# Nanobody substitutions at an interface with uracil-DNA glycosylase

Target, uracil-DNA glycosylase from Pseudomonadota: MTALQKSGQLPPSWQTVIGDELHQPYMEALRAFLQQEKAAGKIIYPPGPLIFNAFNHTPFDQVRVVIIGQDPYHGQDNKGQPQAHGLSFSVPQGMDLPPSLLNIFKEISADLNIKMSRNGDLTPWADQGVLLLNATLTVEQAKAGAHQNKGWEQFTDAAIAALNKHREGLVFVLWGSYAQKKGDVIDAKRHLVLKSVHPSPLSAHRGFFGNHQFSSINQYLIEHGQAPIDWQL

Starting nanobody, numbered sequentially along the chain: QLQLVESGGGLVQPGGSLRLSCEASGFIVSQRIMYWYRQAPGKQRELVAFILYGGETHYADSVKGRFTISRDNAKNTVYLQMNSLRPEDTAIYYCAKRSYGRGSIDFYWGKGTPVTVSS

Here is the predicted structure of the unmutated complex.
Amino acid sequence: MTALQKSGQLPPSWQTVIGDELHQPYMEALRAFLQQEKAAGKIIYPPGPLIFNAFNHTPFDQVRVVIIGQDPYHGQDNKGQPQAHGLSFSVPQGMDLPPSLLNIFKEISADLNIKMSRNGDLTPWADQGVLLLNATLTVEQAKAGAHQNKGWEQFTDAAIAALNKHREGLVFVLWGSYAQKKGDVIDAKRHLVLKSVHPSPLSAHRGFFGNHQFSSINQYLIEHGQAPIDWQL
Amino acid sequence: QLQLVESGGGLVQPGGSLRLSCEASGFIVSQRIMYWYRQAPGKQRELVAFILYGGETHYADSVKGRFTISRDNAKNTVYLQMNSLRPEDTAIYYCAKRSYGRGSIDFYWGKGTPVTVSS
Repeated sequence: MTALQKSGQLPPSWQTVIGDELHQPYMEALRAFLQQEKAAGKIIYPPGPLIFNAFNHTPFDQVRVVIIGQDPYHGQDNKGQPQAHGLSFSVPQGMDLPPSLLNIFKEISADLNIKMSRNGDLTPWADQGVLLLNATLTVEQAKAGAHQNKGWEQFTDAAIAALNKHREGLVFVLWGSYAQKKGDVIDAKRHLVLKSVHPSPLSAHRGFFGNHQFSSINQYLIEHGQAPIDWQL
Repeated sequence: QLQLVESGGGLVQPGGSLRLSCEASGFIVSQRIMYWYRQAPGKQRELVAFILYGGETHYADSVKGRFTISRDNAKNTVYLQMNSLRPEDTAIYYCAKRSYGRGSIDFYWGKGTPVTVSS
């Protein structure tokens, strides 16, 4: 079995805590929905091997920070490469930064007094324990939100619940009302919960810029005996 | 080509001082979080100190007040000033930064510079 085939599956550390969800009727219905969409000739992003990419790069025991997105990017570059590769807000190296990611990088640069790379591939954050989790793990090409309410939200709720219940001292980053509602169950006595408006250009000037959350994450991690996240790419 | 080259280790008597240097190439030290780790014989590597982007420094409890991490951005070099050395400071000292390559490597390590503290 190749590494690409394994990355299309939920990794062992996550199977231990949420693997039973894969066998529930709502997940069977979701798989049937996805099979019907493929049979109808629809293009689904991210590619199948990358659907669980966030879980594969950030094993359950290695999670330190959770950043919640909504659904994958539904577009591609001019060479047909999908923007979505299974990490929230992230695009493969070489692509233009989407507007929300550009604003995230502007805040990092101001907060940490560094010049951010123009690389939009956030895999280095994920490898350091930042779970970049979309609430919905698939999308139809060019149709934002097309896979909402098909079962992914219950699956990703289970992932957040497992982290909340079985881990301590995590940082949950909740940008915008959608992420904040999804994070309502998080025990703020056991975890750090950071809230702000969404980094979208539609909202970022209402409090995303100047929120200092990247330095705040590192302060919390250091105070709890952990290495900081190196946010530079 | 990324490289970390440590120097300045040696034999020193208890109470003495050494200054370790780590010259970096292939990246800018002030744009990264830079670390010193050490490994005593038969033990795991342990954190000694690190320096954040803006120059804020942090230390393991065992070295606070005796060791100082610093950097010289013009020379792209990180230092560890070690004062009041004790026999338990005997170790190989490694400069490090986070690594973001294939295979989930958490740190890129230098080759190390040995420090021996004994009478």

However plausible they seem, all structures and binding effects described here are computed predictions, not measurements.

Step 1. I33Y+F50K is applied to the starting nanobody, the first baseline. Its Ile33 lies against target Pro228 and Asp230, with a backbone hydrogen bond to the latter, and its Phe50 covers target Ile222 and Pro228. The result is a large predicted loss, with no reliable binding mode. Tyrosine may crowd the site, and lysine probably suits a nonpolar patch poorly.

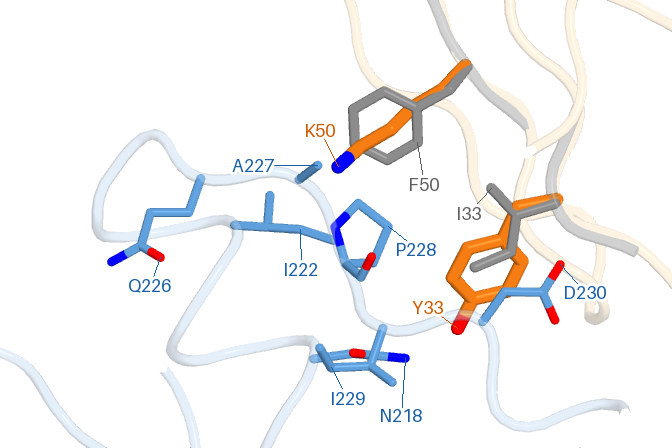
I33Y+F50K overlaid on the baseline pose near target Ile222, Pro228 and Asp230, with old side chains gray, new ones orange and target residues blue. The close-ups each come from a single predicted structure, whose polar contacts are dashed; some don't hold up in repeat predictions, and the text doesn't count them.

Step 2. Y53W+R98Y alters CDR2 and CDR3. Binder Tyr53 contacts target Leu112, Ile114 and Asp230 and hydrogen-bonds to Asp230 and the Trp231 backbone. Binder Arg98 hydrogen-bonds to target Gln128, touches Asp230 and lies near the like-charged Arg64. Predicted affinity is far lower, and the variant cannot be placed confidently. Tryptophan, larger and lacking the hydroxyl, may fail to reproduce the tyrosine's bonds, although R98Y could contribute.

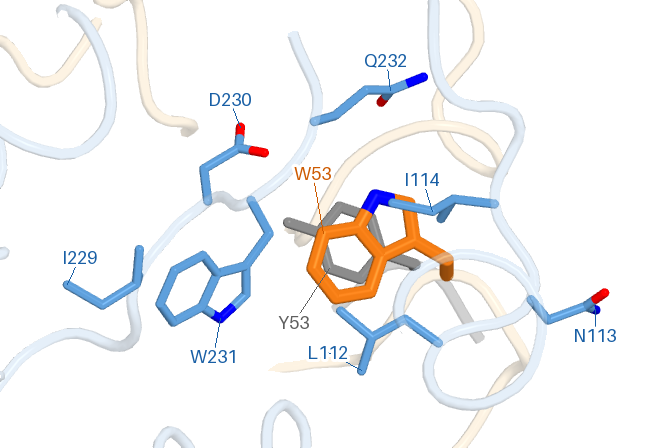
Y53W beside target Leu112, Ile114, Asp230 and Trp231.

Step 3. R32F+I33Y replaces binder Arg32, which hydrogen-bonds to the target backbone at Gln232 and Leu233, and Ile33, which rests on target Pro228 and Asp230. The variant is much less likely to bind, by the model, and its position is uncertain. Phenylalanine cannot make arginine's side-chain hydrogen bonds, and two adjacent rings may overfill the space.

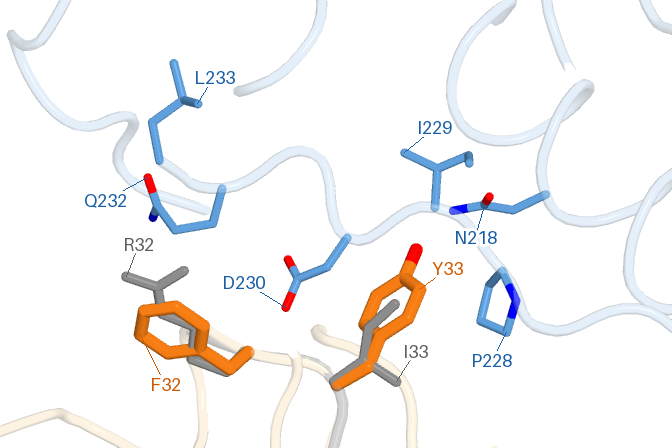
R32F+I33Y overlaid on the baseline pose near target Pro228, Asp230, Gln232 and Leu233.

Step 4. S104P+I105T changes CDR3, where Ser104 only grazes target Asp127 and Ile105 has no lasting contact. The pair is predicted to strengthen binding greatly and becomes the baseline. Pro104 meets target Gln62, while binder Gln31 loses a hydrogen bond to target Gln232. Proline may stiffen the loop favorably, but Thr105, though also without steady contact, could help by reducing exposed nonpolar surface.

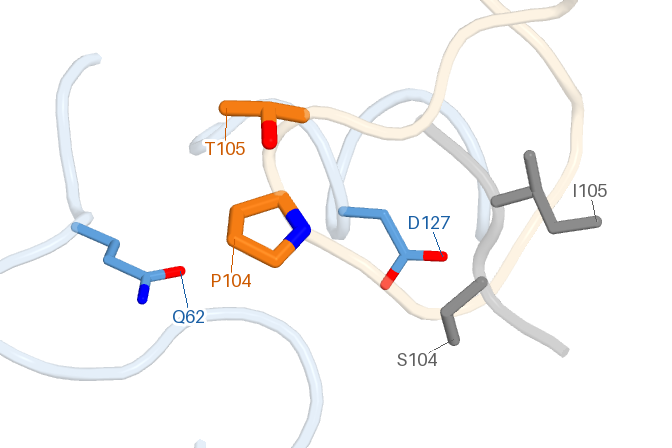
S104P+I105T near target Gln62 and Asp127, with the earlier binder overlaid on the new pose.

Step 5. Y100R+T105G replaces binder Tyr100, which lies on target Pro124, and Thr105, which has no steady partner. There is a predicted gain, and both substitutions are carried forward. Gly105 forms a backbone-to-backbone hydrogen bond with target Asp127, whereas Arg100 merely brushes target Asn119 and Leu233. Binder Pro104 now also reaches target Pro59, and binder Leu52 leaves target Ile222. Glycine may let the loop approach more closely, though its effect is not isolated.

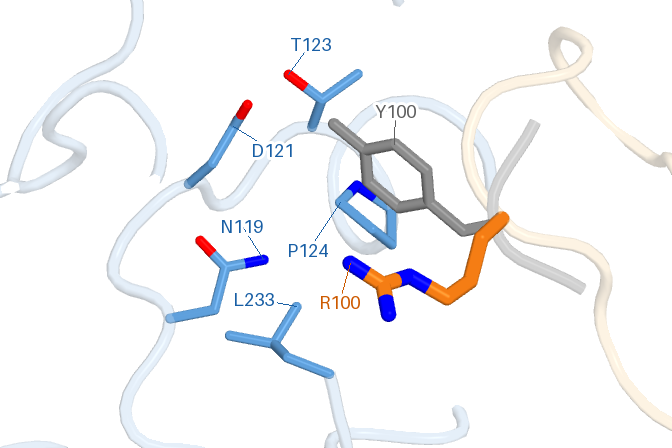
Y100R beside target Asn119, Pro124 and Leu233.

Step 6. Y35M+Y53I exchanges two binder tyrosines: Tyr35 lightly touches target Ala227 and Pro228, and Tyr53 bonds to target Asp230 and Trp231. Binding is predicted to weaken sharply, and no dependable pose emerges. Isoleucine lacks both ring and hydroxyl, a likely cause, although Met35 may share responsibility.

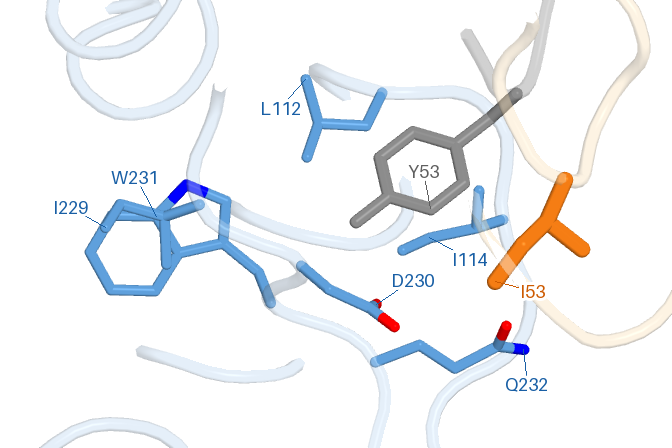
Y53I beside target Leu112, Ile114, Asp230 and Trp231.

Step 7. I33K+G101Y alters binder Ile33, seated on target Pro228 and Asp230, and Gly101, which skims target Asp127. A large predicted loss follows, with the binding mode unresolved. Despite the nearby aspartate, lysine may be a poor replacement for compact nonpolar packing, and tyrosine could strain CDR3.

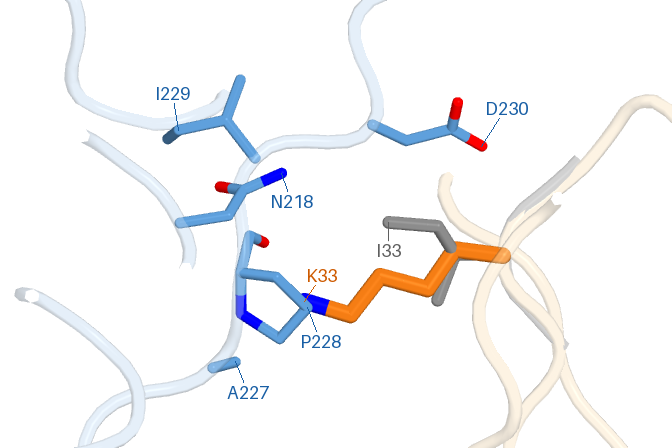
I33K overlaid on the baseline pose near target Pro228 and Asp230.

Step 8. R32Q+G103I replaces binder Arg32, which in this baseline forms a salt bridge with target Asp230 and contacts Gln232, and Gly103, in marginal contact with target Asp127. Predicted affinity is much lower. Gln32 scarcely reaches either partner, and Ile103 finds none. Binder Ile33 loses its hydrogen bond to Asp230, Tyr53 its packing there, and Pro104 its contact with target Pro59. Removing the charge plausibly loosens the network around Asp230, while isoleucine may displace CDR3.

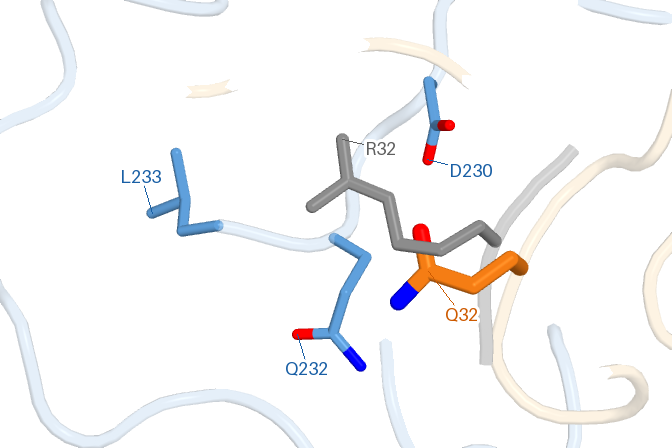
R32Q beside target Asp230, Gln232 and Leu233.

Step 9. Y53E+R98L changes binder Tyr53, hydrogen-bonded to target Asp230 and Trp231, and Arg98, lying against target Gln128 and Asp230. The pair is predicted to diminish binding severely. Glu53 retains packing only with target Ile114, and Leu98 only with Gln128, while binder Gly105 loses its bond to target Asp127. The missing hydrogen bonds and repulsion between Glu53 and Asp230 probably contribute.

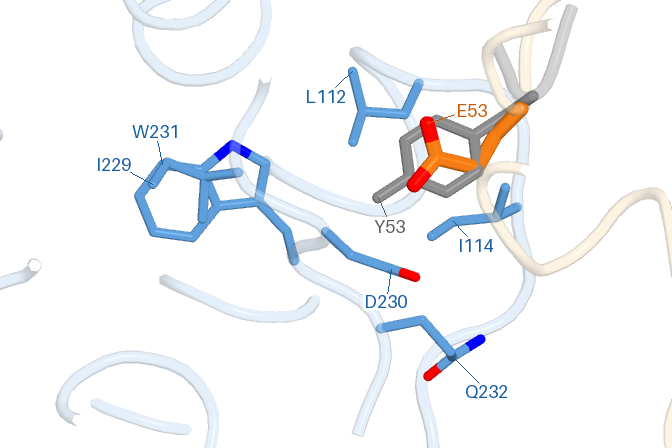
Y53E beside target Ile114, Asp230 and Trp231.

Step 10. Y53I+G105H replaces binder Tyr53, which spans target Leu112, Ile114 and Asp230, and Gly105, backbone-bonded to target Asp127. By the model, this variant is far less likely to bind, and its contacts cannot be assigned. The absent tyrosine is again a suspect, and histidine may obstruct the close backbone approach.

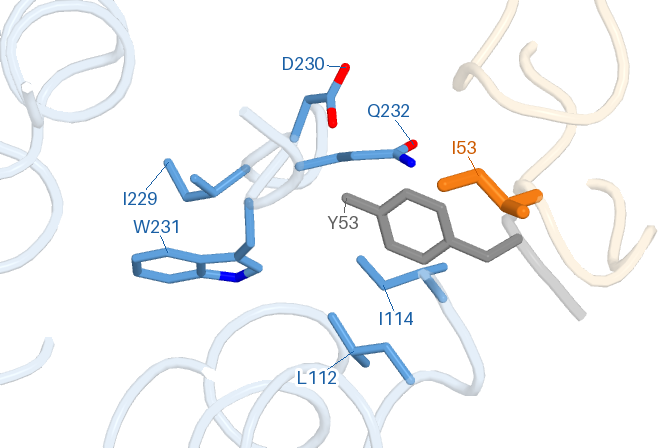
Y53I among target Leu112, Ile114, Asp230 and Gln232.

Step 11. Q31E+L52F alters binder Gln31, which contacts target Ile114 and hydrogen-bonds to the Lys115 backbone, and Leu52, which touches target Pro228. The predicted loss is large. Phe52 adds contact with target Ile222, but Glu31 gives up both partners and only grazes target Gln232. Glutamate cannot donate a hydrogen bond as the amide can, which may matter, as may the bulk of Phe52.

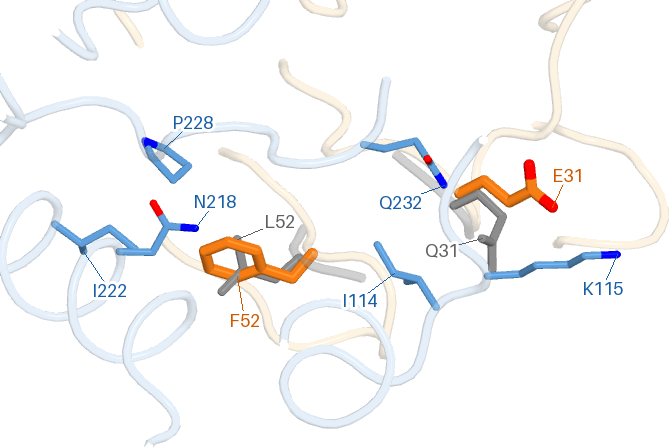
Q31E+L52F near target Ile114, Lys115, Ile222 and Pro228.

Step 12. Q31G+P104S changes binder Gln31, engaged with target Ile114 and Lys115, and Pro104, resting on target Pro59 and Gln62. Predicted affinity falls steeply. Gly31 makes only faint contacts, Ser104 makes no steady ones, and binder Gly105 loses its bond to target Asp127. Both edges of the interface appear to loosen.

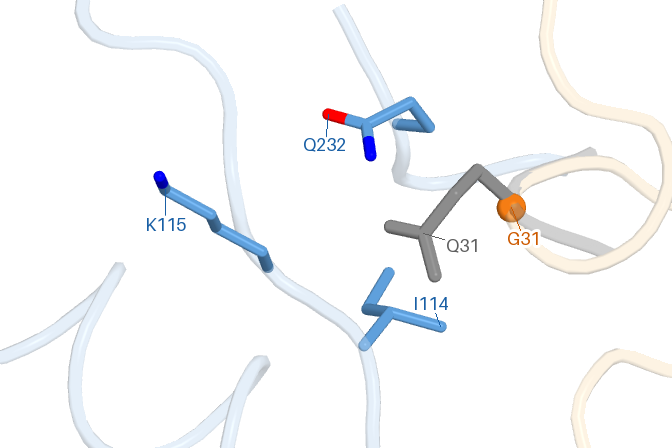
Q31G beside target Ile114, Lys115 and Gln232.

Step 13. Y53R+H58F replaces binder Tyr53, set against target Leu112, Ile114 and Asp230, and His58, which contacts target Ile222. The substitutions are predicted to weaken binding greatly, leaving no trustworthy pose. Arginine complements Asp230 in charge but probably cannot match the tyrosine's fit. The separate effect of Phe58 is unknown.

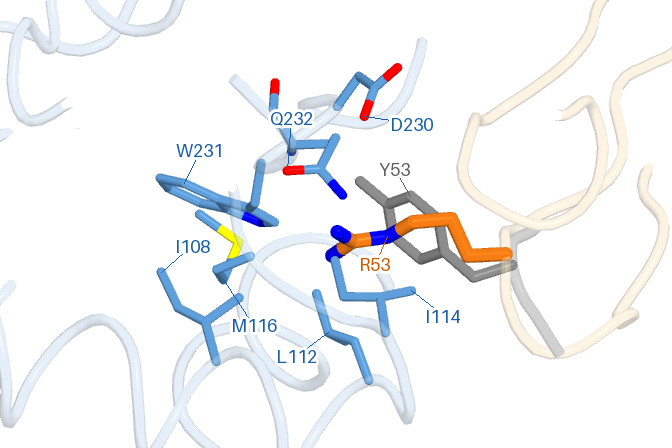
Y53R overlaid on the baseline pose near target Leu112, Ile114 and Asp230.

Step 14. F50Y+P104K alters binder Phe50, on target Ile222 and Pro228, and Pro104, on target Pro59 and Gln62. Predicted affinity is essentially unchanged, so the baseline from step 5 stays. Tyr50 preserves both ring contacts, whereas Lys104 has no stable partner. Proline's contacts may therefore be dispensable, unless tyrosine offsets their loss.

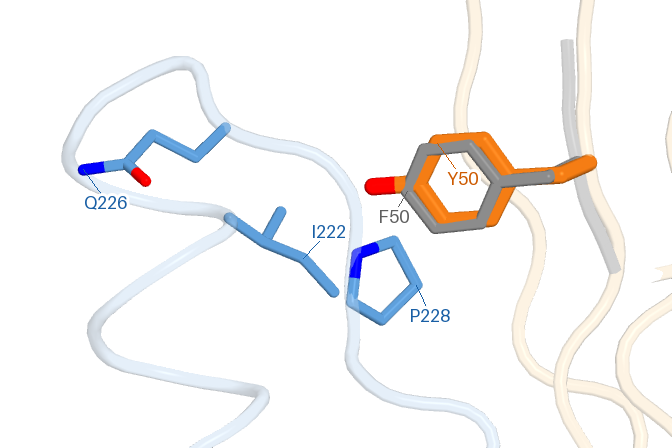
F50Y beside target Ile222, Gln226 and Pro228.

Step 15. R98N+R100H replaces binder Arg98, against target Gln128 and Asp230, and Arg100, which brushes target Asn119 and Leu233. The pair is predicted to boost binding and is kept. Asn98 contacts only Gln128, and His100 lightly touches target Pro124 and Leu233, so the contacts do not explain the gain. Less positive charge near target Arg64, which Arg98 approaches in several variants, is one possibility.

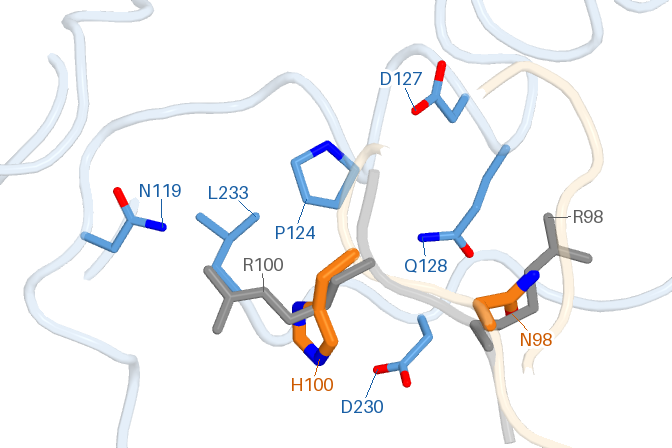
R98N+R100H near target Pro124, Gln128, Asp230 and Leu233.

The best design overall combines steps 4, 5 and 15. It differs from the start by R98N+Y100H+S104P+I105G, has much higher predicted affinity, and adopts a confidently modelled pose.

Final nanobody: QLQLVESGGGLVQPGGSLRLSCEASGFIVSQRIMYWYRQAPGKQRELVAFILYGGETHYADSVKGRFTISRDNAKNTVYLQMNSLRPEDTAIYYCAKNSHGRGPGDFYWGKGTPVTVSS

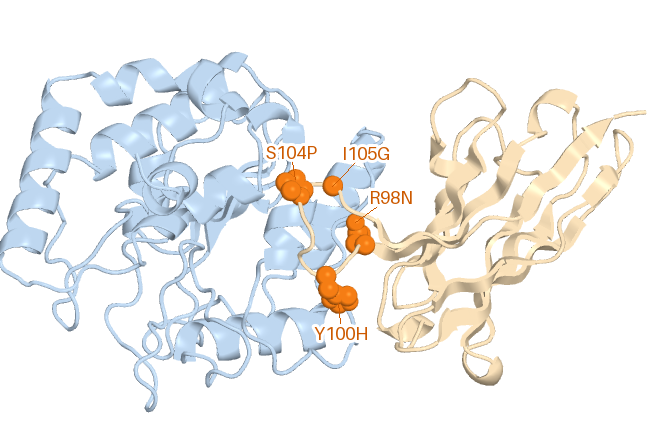
The final complex, with the target pale blue, the binder pale orange and side chains that differ from the start as orange spheres.

The predictions favor a binder whose CDR1 and CDR2 surround target Pro228 and Asp230. Asp230 takes a salt bridge from binder Arg32, a backbone hydrogen bond from the compact, nonpolar Ile33, and a hydrogen bond from Tyr53, which also covers target Leu112 and Ile114. Binder Gln31 supplies a neutral amide beside the target Lys115 backbone. The nonpolar patch at target Ile222 and Pro228 suits an aromatic ring at binder position 50, phenylalanine or apparently tyrosine, supported by Leu52 and His58.

The predicted gains all arise in CDR3, where the favored combination is a small neutral residue at 98 against target Gln128, histidine at 100, proline at 104 against target His57 and Pro59, and glycines at 103 and 105 whose backbones bond to target Asp127. The predictions argue against replacing Tyr53, adding bulk or charge at 33, removing the charge at 32 or the amide at 31, and putting large side chains on the CDR3 glycines. Because every substitution is tested in a pair, these single-position preferences remain inferences.